# A minibinder against a cyclic nucleotide-binding domain

The target is a cyclic nucleotide-binding domain-containing protein from Nitrospirota.

Target sequence: MENITQEKMIEILKKVHFFSGFTDEELKLISGFMQWIKFEAGDIIIKEGMIEKTFFLIIKGKVSIKKKTWMGSLKKAIDMISAGQIFGEMAFITGKPRTADIIAEEETYVLKFSAEEMLKDETKYAHILVKFYKKFAEALSERLAKADRELVNLSM

Starting binder: MLKDELIKEIEKLKKSAKERKKSFKKEGINFKDFKKKALKDLLNGKISISEFIDILEEFEKKGDQFYEYIDDYIELLDIFIKKLKKLK

In silico complex, binder last:
């Protein structure tokens, strides 16, 4: 599997809206915690119940969030996430077990952010972590607003 | 101070999200009534059995999306407040 350079990784991060508002120095530091990974269609990227302080940025491709429904034991896709978006942020923040399966729906390239060393020294990385929390809140707010609108439309 | 002001704004967002979650059962979704309406449409020939199944599955999917995202949003905001309070 081919690795990408730090310089190419920073170039990619600059093009992604999630990283808008980060300085070049911050992006260089952030890139040191990231790993380029390719997944094939059907690969399980995140499995419900696993404990991992990581989140992912989709560079190309699409993933589904699959969760056990209130009506039964079968897992169903509850959302689709595509290039430029993130997933896995809640376990990154909380350290709690993953709450859903994340599955590649097609060939998907991601940057995996691994938090262990950054979270050991939150004071040193506070300026980055605050920006992450704001961006995570924005992303979740957008997903919530979309889901809310879709439910209102269905119930009309 | 900017930090204290930010914490106050995040607490307002958290309160608003909790209120929306509570009102969700009242305003935005009623699974029992929705199922009854879909069944009535099926029995009156307005939709096929395949369409009926699809409608019920879509409603369940959208409800799961809402609960997933609003619970995560509330938890994130709570953690964000705690992290901000620990900073100098």
């Amino acid at each position: 599997m081919e690795n990408i350079t730090q310089e190419k990784m920073i170039e990619i991060l600059k093009k992604v809206h999630f990283f808008s508002g980060f300085t070049d120095e911050e992006l260089k530091l952030i890139s040191g915690f990231m790993q380029w990974i390719k997944f094939e269609a059907g690969d399980i990227i995140i499995k419900e119940g696993m404990i991992e302080k990581t989140f992912f940025l989709i560079i190309k491709g699409k993933v589904s969030i699959k969760k056990k429904t209130w009506m039964g034991s079968l897992k169903k896709a509850i959302d689709m996430i595509s290039a430029g978006q993130i997933f896995g942020e809640m376990a990154f923040i909380t350290g709690k077990p993953r709450t859903a399966d994340i599955i590649a729906e097609e060939e998907t390239y991601v940057l995996k952010f691994s938090a262990e060393e950054m979270l050991k020294d939150e004071t040193k990385y506070a300026h980055i972590l605050v920006k992450f929390y704001k961006k995570f809140a924005e992303a979740l707010s957008e997903r919530l607003a979309k889901a809310d609108r879709e439910l209102v439309n269905l119930s009309m | 101070m900017l930090k204290d002001e930010l914490i106050k704004e995040i607490e307002k967002l958290k309160k608003s999200a909790k209120e929306r979650k509570k009102s969700f059962k009242k305003e935005g979704i009623n699974f029992k009534d929705f199922k009854k309406k879909a069944l009535k449409d099926l029995l009156n020939g307005k939709i096929s059995i395949s369409e009926f199944i699809d409608i019920l599955e879509e409603f369940e999917k959208k409800g799961d999306q809402f609960y997933e995202y609003i619970d995560d949003y509330i938890e994130l905001l709570d953690i964000f407040i705690k992290k901000l309070k620990k900073l100098k």

The starting design has 88 residues and lays its third helix across the target. Binder Phe66, Tyr69, Tyr73, Leu76 and Phe80 follow a largely nonpolar helical surface running from target Leu151 to Val130. Binder Lys61, Gln65 and Glu68 meet a target strand at Ile78, and several salt bridges line the edges.

All structures and changes in binding described here are predictions, not measurements. Substitutions are always in the binder, and each variant is compared with the parent sequence, meaning the best design so far.

## The two ends of helix 3

Binder Glu60, in helix 3, only grazes target Thr69, Trp70, Met71 and Lys76. Is Glu60→Gln expected to increase affinity for the target?

No; essentially no change is expected, and the parent sequence stays. Gln60 makes no lasting contact, so removing the charge probably costs little at such a loosely engaged position.

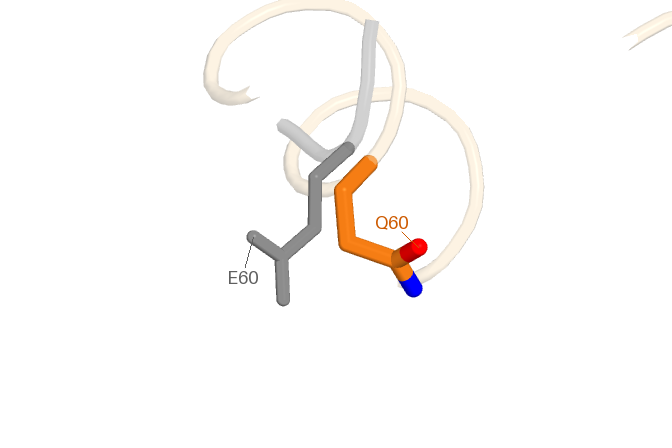
Glu60→Gln, with the old side chain in gray and the new in orange; target residues, blue in the close-ups, are too distant to be drawn here. Each close-up shows one of several predicted models, with close polar atoms joined by dashes; some don't hold up in repeat predictions, and the text doesn't count them.

Binder Lys61 rests against Ile78 on a target strand. What is the expected affinity change for the Lys61→Ile variant?

An increase, and this variant becomes the parent sequence. Ile61 keeps the Ile78 contact, while binder Glu57 gains a salt bridge to target Lys76. A branched hydrocarbon probably suits Ile78 better, and it removes a positive charge near that target lysine.

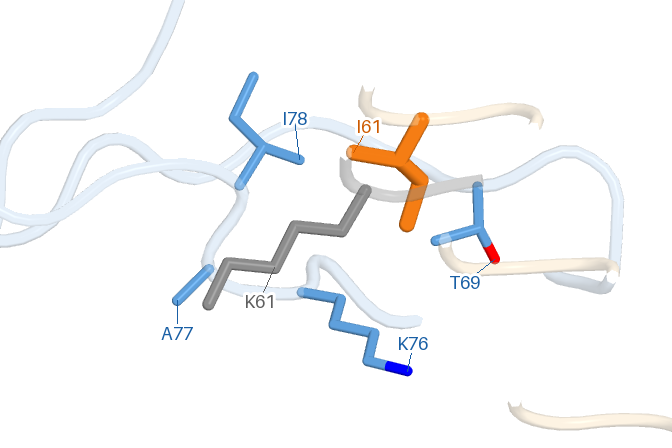
Lys61→Ile beside target Thr69, Lys76, Ala77 and Ile78.

Binder Lys62 lies against target Leu151 and Leu154 and pairs with Glu150. At the helix's far end, binder Lys83 pairs with target Glu122 and touches Tyr133. How do Lys62→Ile and Lys83→Arg together affect recognition of the target?

Predicted recognition suffers greatly, and the pair is discarded. Ile62 keeps both leucine contacts, and Arg83 hydrogen-bonds to target Tyr133 and the Ile93 backbone, but both salt bridges disappear. Binder Ile61 also leaves target Ile78. These losses may contribute, though neither substitution can be blamed separately.

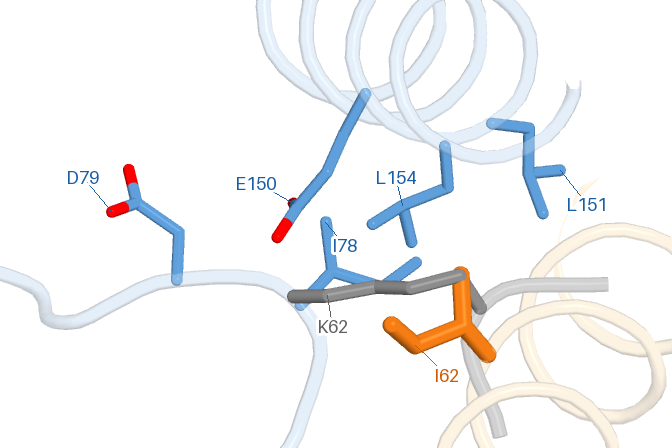
Lys62→Ile with target Ile78, Asp79, Glu150, Leu151 and Leu154.

Binder Lys86, at the end of helix 3, has no persistent contact with the target. Would dropping Lys86→Arg from the panel mean missing a better binder?

No, it is predicted to bind about the same, so lysine stays. Arg86 also finds no stable partner, and exchanging one exposed positive side chain for another presumably changes little.

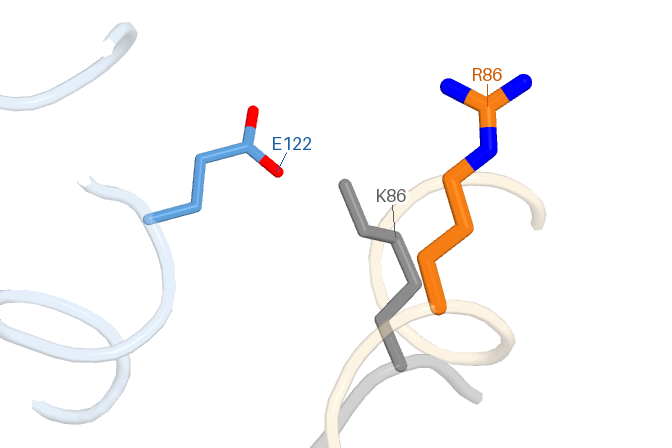
Lys86→Arg near target Glu122.

## The central face of helix 3

Binder Asp72 sits against Met90 in a target helix. Is Asp72→Ile expected to increase affinity?

No; a large decrease is expected, and aspartate is retained. Ile72 still touches Met90, while binder Tyr69 shifts onto that methionine and loses its hydrogen bond to target Asp79. That bond also vanishes harmlessly with Glu60→Gln, so the contacts do not explain a drop this large.

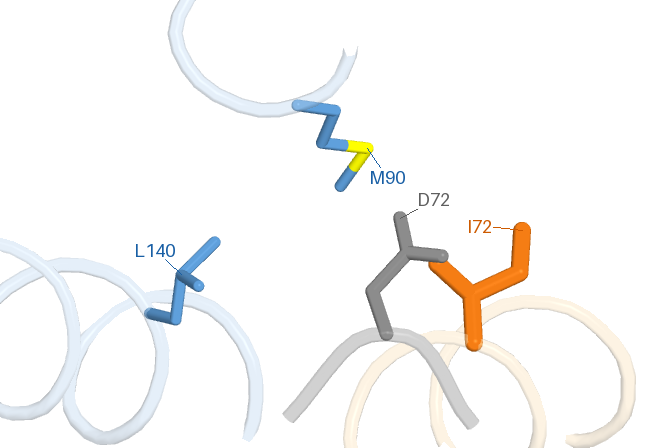
Asp72→Ile beside target Met90 and Leu140.

Binder Ile70 touches target Leu144, and binder Phe80 covers target Val130, Tyr133 and Lys134. What affinity change is expected for Ile70→Leu with Phe80→Gln?

A decrease, so neither is kept. Leu70 still reaches Leu144, but Gln80 touches only target Ile93 and Tyr133, and the binder shifts its pose. Replacing an aromatic ring with a polar amide on a nonpolar surface is a plausible cause, although the pair does not isolate it.

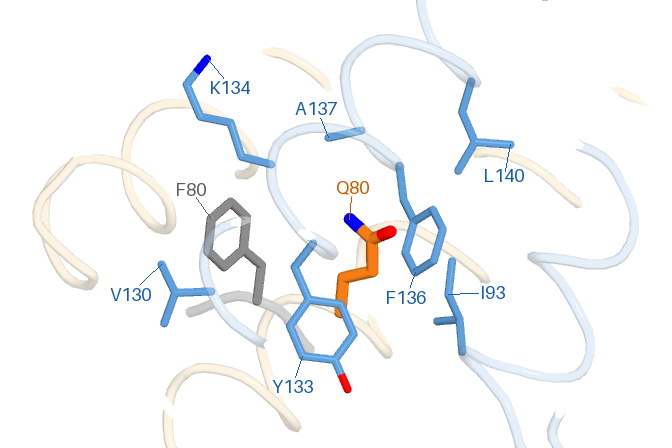
Phe80→Gln among target Ile93, Val130, Tyr133, Lys134, Phe136, Ala137 and Leu140.

Binder Leu77 just brushes target Ala137, while binder Ile70 contacts target Leu144. What do Ile70→Val and Leu77→Phe do to recognition?

Modelled recognition suffers severely, leaving the parent sequence in place. Val70 holds Leu144, and Phe77 settles against target Ala137 and Leu140. However, binder Tyr73 loses target Ala137 and Ser141, and binder Tyr69 loses Leu144. The new ring may crowd out established contacts, though the smaller valine could also contribute.

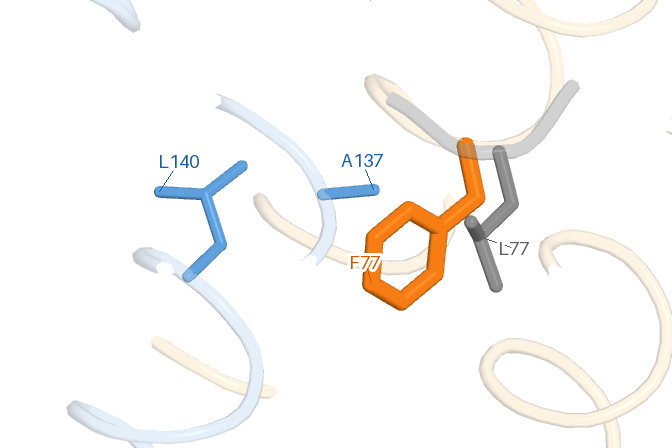
Leu77→Phe next to target Ala137 and Leu140.

Binder Phe66 lies on target Leu144, Asp148 and Leu151, and binder Lys83 pairs with target Glu122 beside Tyr133. Would leaving out Phe66→Tyr with Lys83→Glu mean missing a better binder?

No, predicted binding declines, and the pair is dropped. Tyr66 preserves the ring's contacts, whereas Glu83 still touches Tyr133 but puts a negative charge near Glu122. Repulsion is the likelier explanation, although a cost from the tyrosine hydroxyl cannot be excluded.

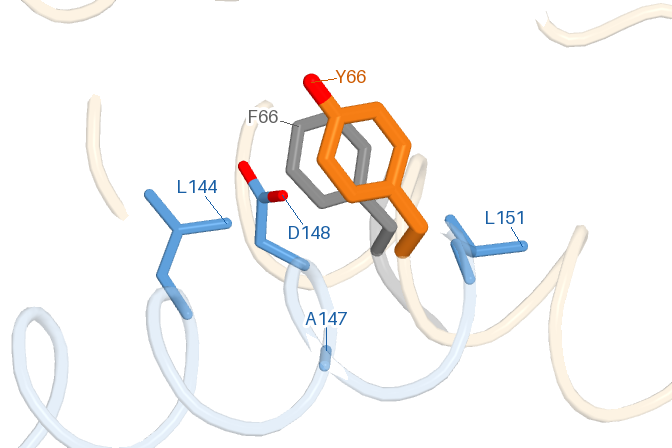
Phe66→Tyr against target Leu144, Ala147, Asp148 and Leu151.

Binder Leu76 nestles among target Met90, Ile93, Phe136, Ala137 and Leu140, with binder Asp72 also on Met90. Are Asp72→Gly and Leu76→Asn expected to raise affinity?

No; a decrease is expected, and the parent sequence stands. Gly72 hardly reaches Met90. Asn76 hydrogen-bonds to the Met90 backbone and touches Leu140, but abandons the rest of the pocket. One hydrogen bond probably cannot replace that nonpolar packing, and glycine may also loosen the helix.

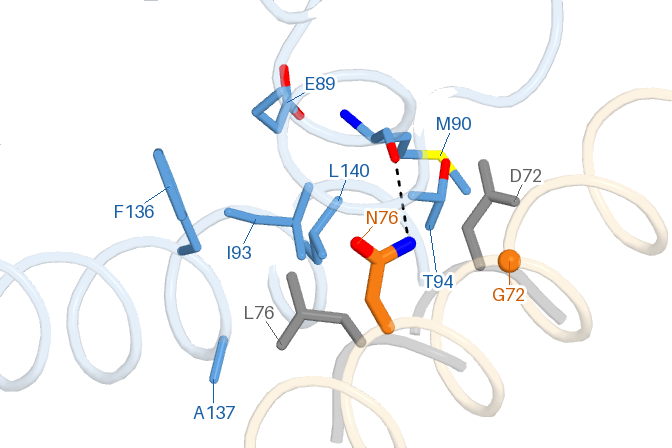
Leu76→Asn and Asp72→Gly with target Glu89, Met90, Ile93, Thr94, Phe136, Ala137 and Leu140.

## The patch around target Tyr133

Binder Lys83 forms a salt bridge with target Glu122 and leans on Tyr133. What is the expected affinity change for Lys83→Phe?

An increase, making this the new parent sequence. Phe83 spreads across target Glu122, Ala126, Leu129, Val130 and Tyr133, and binder Ile79 now reaches Tyr133 too. Covering this mostly nonpolar patch appears to be worth more than the exposed salt bridge it replaces.

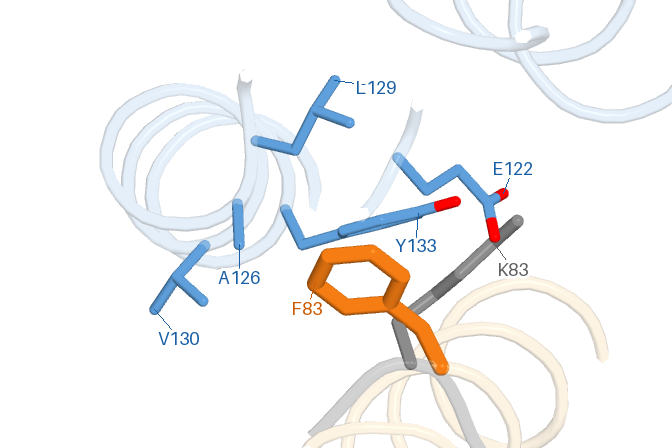
Lys83→Phe among target Glu122, Ala126, Leu129, Val130 and Tyr133.

Binder Ile79 touches target Ile93 and Tyr133, and binder Phe80 touches target Val130, Tyr133 and Lys134. How does recognition respond to Ile79→Trp with Phe80→Trp?

It looks essentially the same in the prediction, so neither is adopted. Trp79 meets target Ile93 and Thr94, while Trp80 meets Tyr133, Lys134 and Ala137. The larger rings seem to exchange contacts without improving the overall fit.

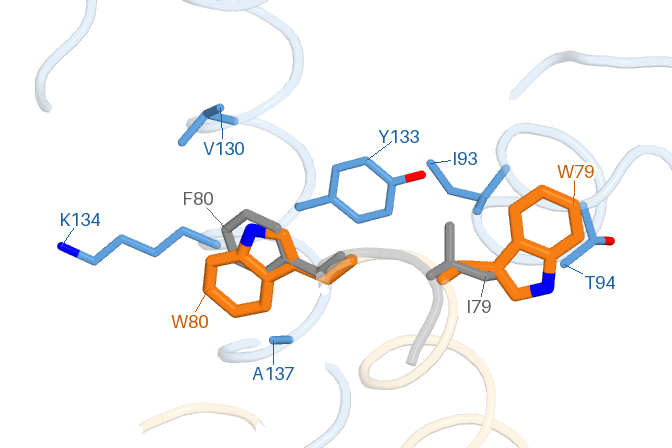
Ile79→Trp and Phe80→Trp with target Ile93, Thr94, Val130, Tyr133, Lys134 and Ala137.

## The target's Trp70 loop and the interface edges

In the current parent sequence, binder Glu60 rests against target Trp70 and hydrogen-bonds to its side chain and backbone. Would omitting Glu60→Asp mean missing a better binder?

No, it is expected to bind about the same, and is not carried forward on its own. Asp60 touches target Thr69 and Met71 and hydrogen-bonds to Thr69 and the backbone of Trp70 and Met71. One grip on the loop apparently replaces another of similar value.

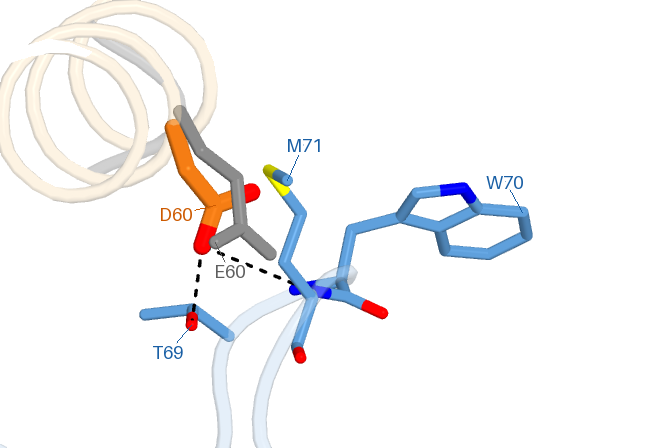
Glu60→Asp beside target Thr69, Trp70 and Met71.

Binder Asp64 has no lasting target contact and sits one helical turn from Glu60, which holds target Trp70. Is Glu60→Asp combined with Asp64→Ser expected to increase affinity?

Yes, an increase is expected, and both enter the parent sequence. Asp60 makes the same loop hydrogen bonds as it does alone and adds a salt bridge to target Lys76. Ser64 settles against target Thr69, and binder Phe31 reaches target Met71. Since Asp60 alone is neutral, the gain points to Ser64, by itself or in partnership. A small, uncharged side chain may let the loop sit closer.

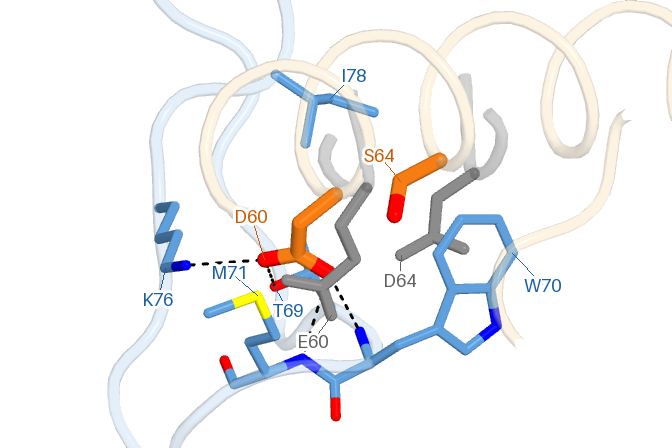
Glu60→Asp and Asp64→Ser with target Thr69, Trp70, Met71, Lys76 and Ile78.

Binder Ile79 bridges target Ile93 and Tyr133. What affinity change is expected for Ile79→Leu?

None to speak of, so isoleucine stays. Leu79 keeps Ile93 but loses Tyr133, and binder Leu76 slips off Ile93. Taken with the tryptophan variant, this suggests that position 79 tolerates several nonpolar shapes.

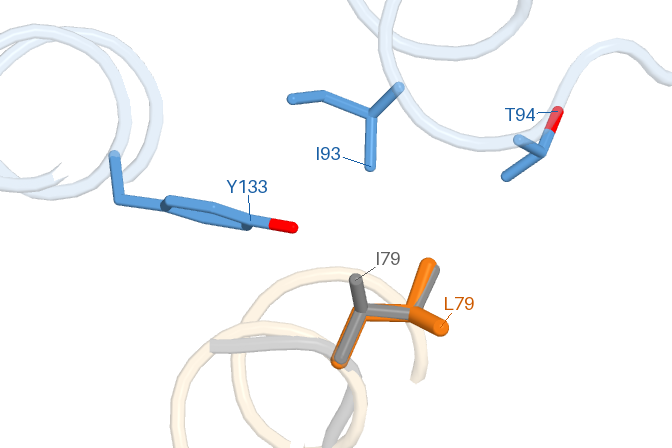
Ile79→Leu near target Ile93, Thr94 and Tyr133.

Binder Glu68 pairs with target Lys67, touches Ile78 and hydrogen-bonds to Thr99. Binder Phe83 covers the target patch from Glu122 to Tyr133. What effect do Glu68→Asp and Phe83→Leu have on recognition?

Predicted recognition suffers, and both are set aside. Asp68 retains only the salt bridge, while Leu83 loses target Ala126 and Val130. Both side chains are smaller and reach less of the target, so either or both may account for the decline.

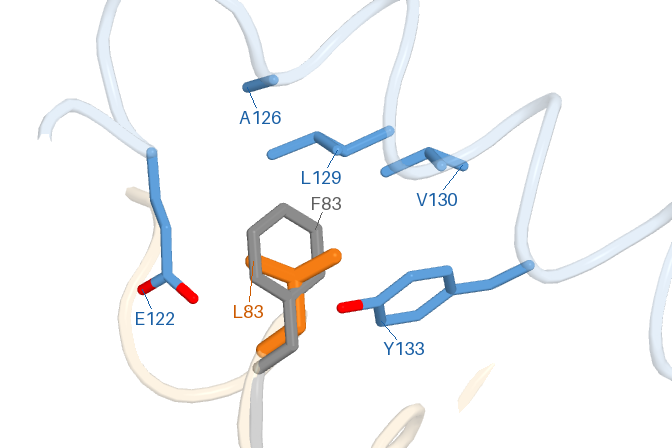
Phe83→Leu with target Glu122, Ala126, Leu129, Val130 and Tyr133.

Binder Phe34, in helix 2, rests on target Leu154, while binder Glu68 engages target Lys67, Ile78 and Thr99. Would a panel without Phe34→Tyr plus Glu68→Phe miss a better binder?

No, computed binding is about the same, and the parent sequence is unchanged. Tyr34 trades packing for a hydrogen bond to the Leu154 backbone. Phe68 gives up its polar bonds and lies on target Ile65, Lys67, Ile78 and Ala100. The gains and losses may simply balance.

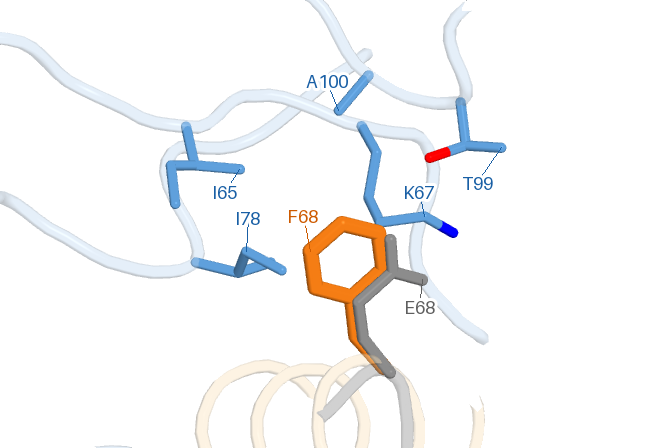
Glu68→Phe among target Ile65, Lys67, Ile78, Thr99 and Ala100.

Binder Lys32, in helix 2, makes no sustained contact with the target. Is Lys32→Pro expected to increase affinity?

No; no real change is expected, and lysine remains. Pro32 also stays off the target, though binder Phe59 and Asp60 lose some packing on the Trp70 loop. Proline often disrupts helices, but is probably tolerated here because it falls near the start of one.

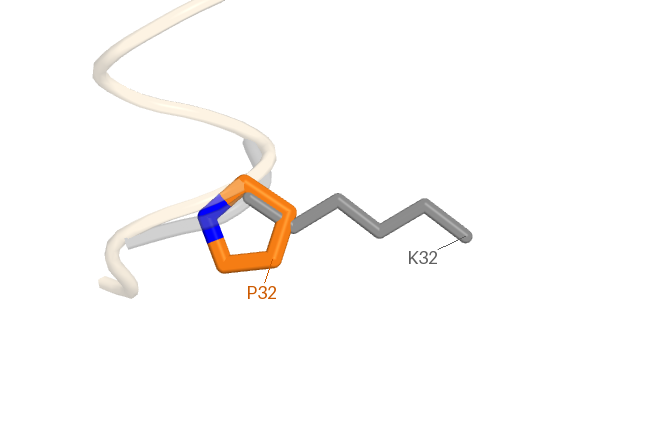
Lys32→Pro, with no target residue near enough to be drawn.

## The complete interface

The best design carries Glu60→Asp, Lys61→Ile, Asp64→Ser and Lys83→Phe. It is predicted to bind far better than the starting design, with a confidently modelled interface.

Final binder: MLKDELIKEIEKLKKSAKERKKSFKKEGINFKDFKKKALKDLLNGKISISEFIDILEEFDIKGSQFYEYIDDYIELLDIFIKFLKKLK

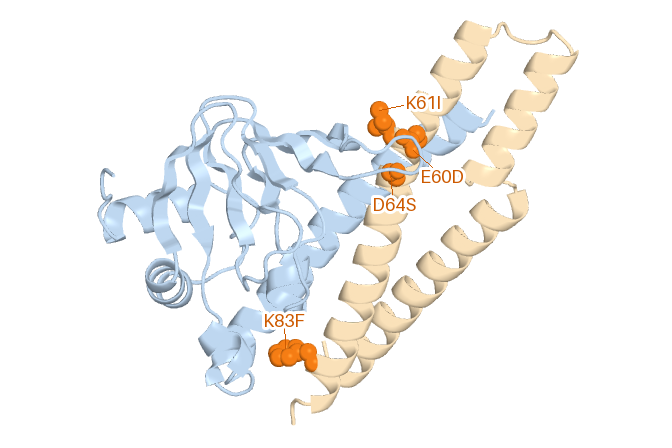
The final complex, with the target in pale blue, the binder in pale orange and the side chains that differ from the start as orange spheres.

The predictions favor a continuous nonpolar face along binder helix 3. Phe66, Tyr69, Ile70 and Tyr73 surround target Leu144, Leu76 fills the pocket between target Met90 and Leu140, and Phe80 and Phe83 flank target Tyr133. Single substitutions support an aromatic ring at binder position 83 and a branched hydrocarbon at position 61, against target Ile78. At the target's Trp70 loop, the favored combination is a short acid at binder position 60 with a small, neutral residue at 64. Binder positions 32, 79 and 86 appear tolerant of the changes tried.

The predictions argue against isoleucine in place of binder Asp72. Less certainly, because the evidence comes from paired substitutions, they also disfavor polar side chains at binder positions 76 and 80, extra bulk at 77, isoleucine at 62, a shorter acid at 68, and leucine, arginine or glutamate at 83.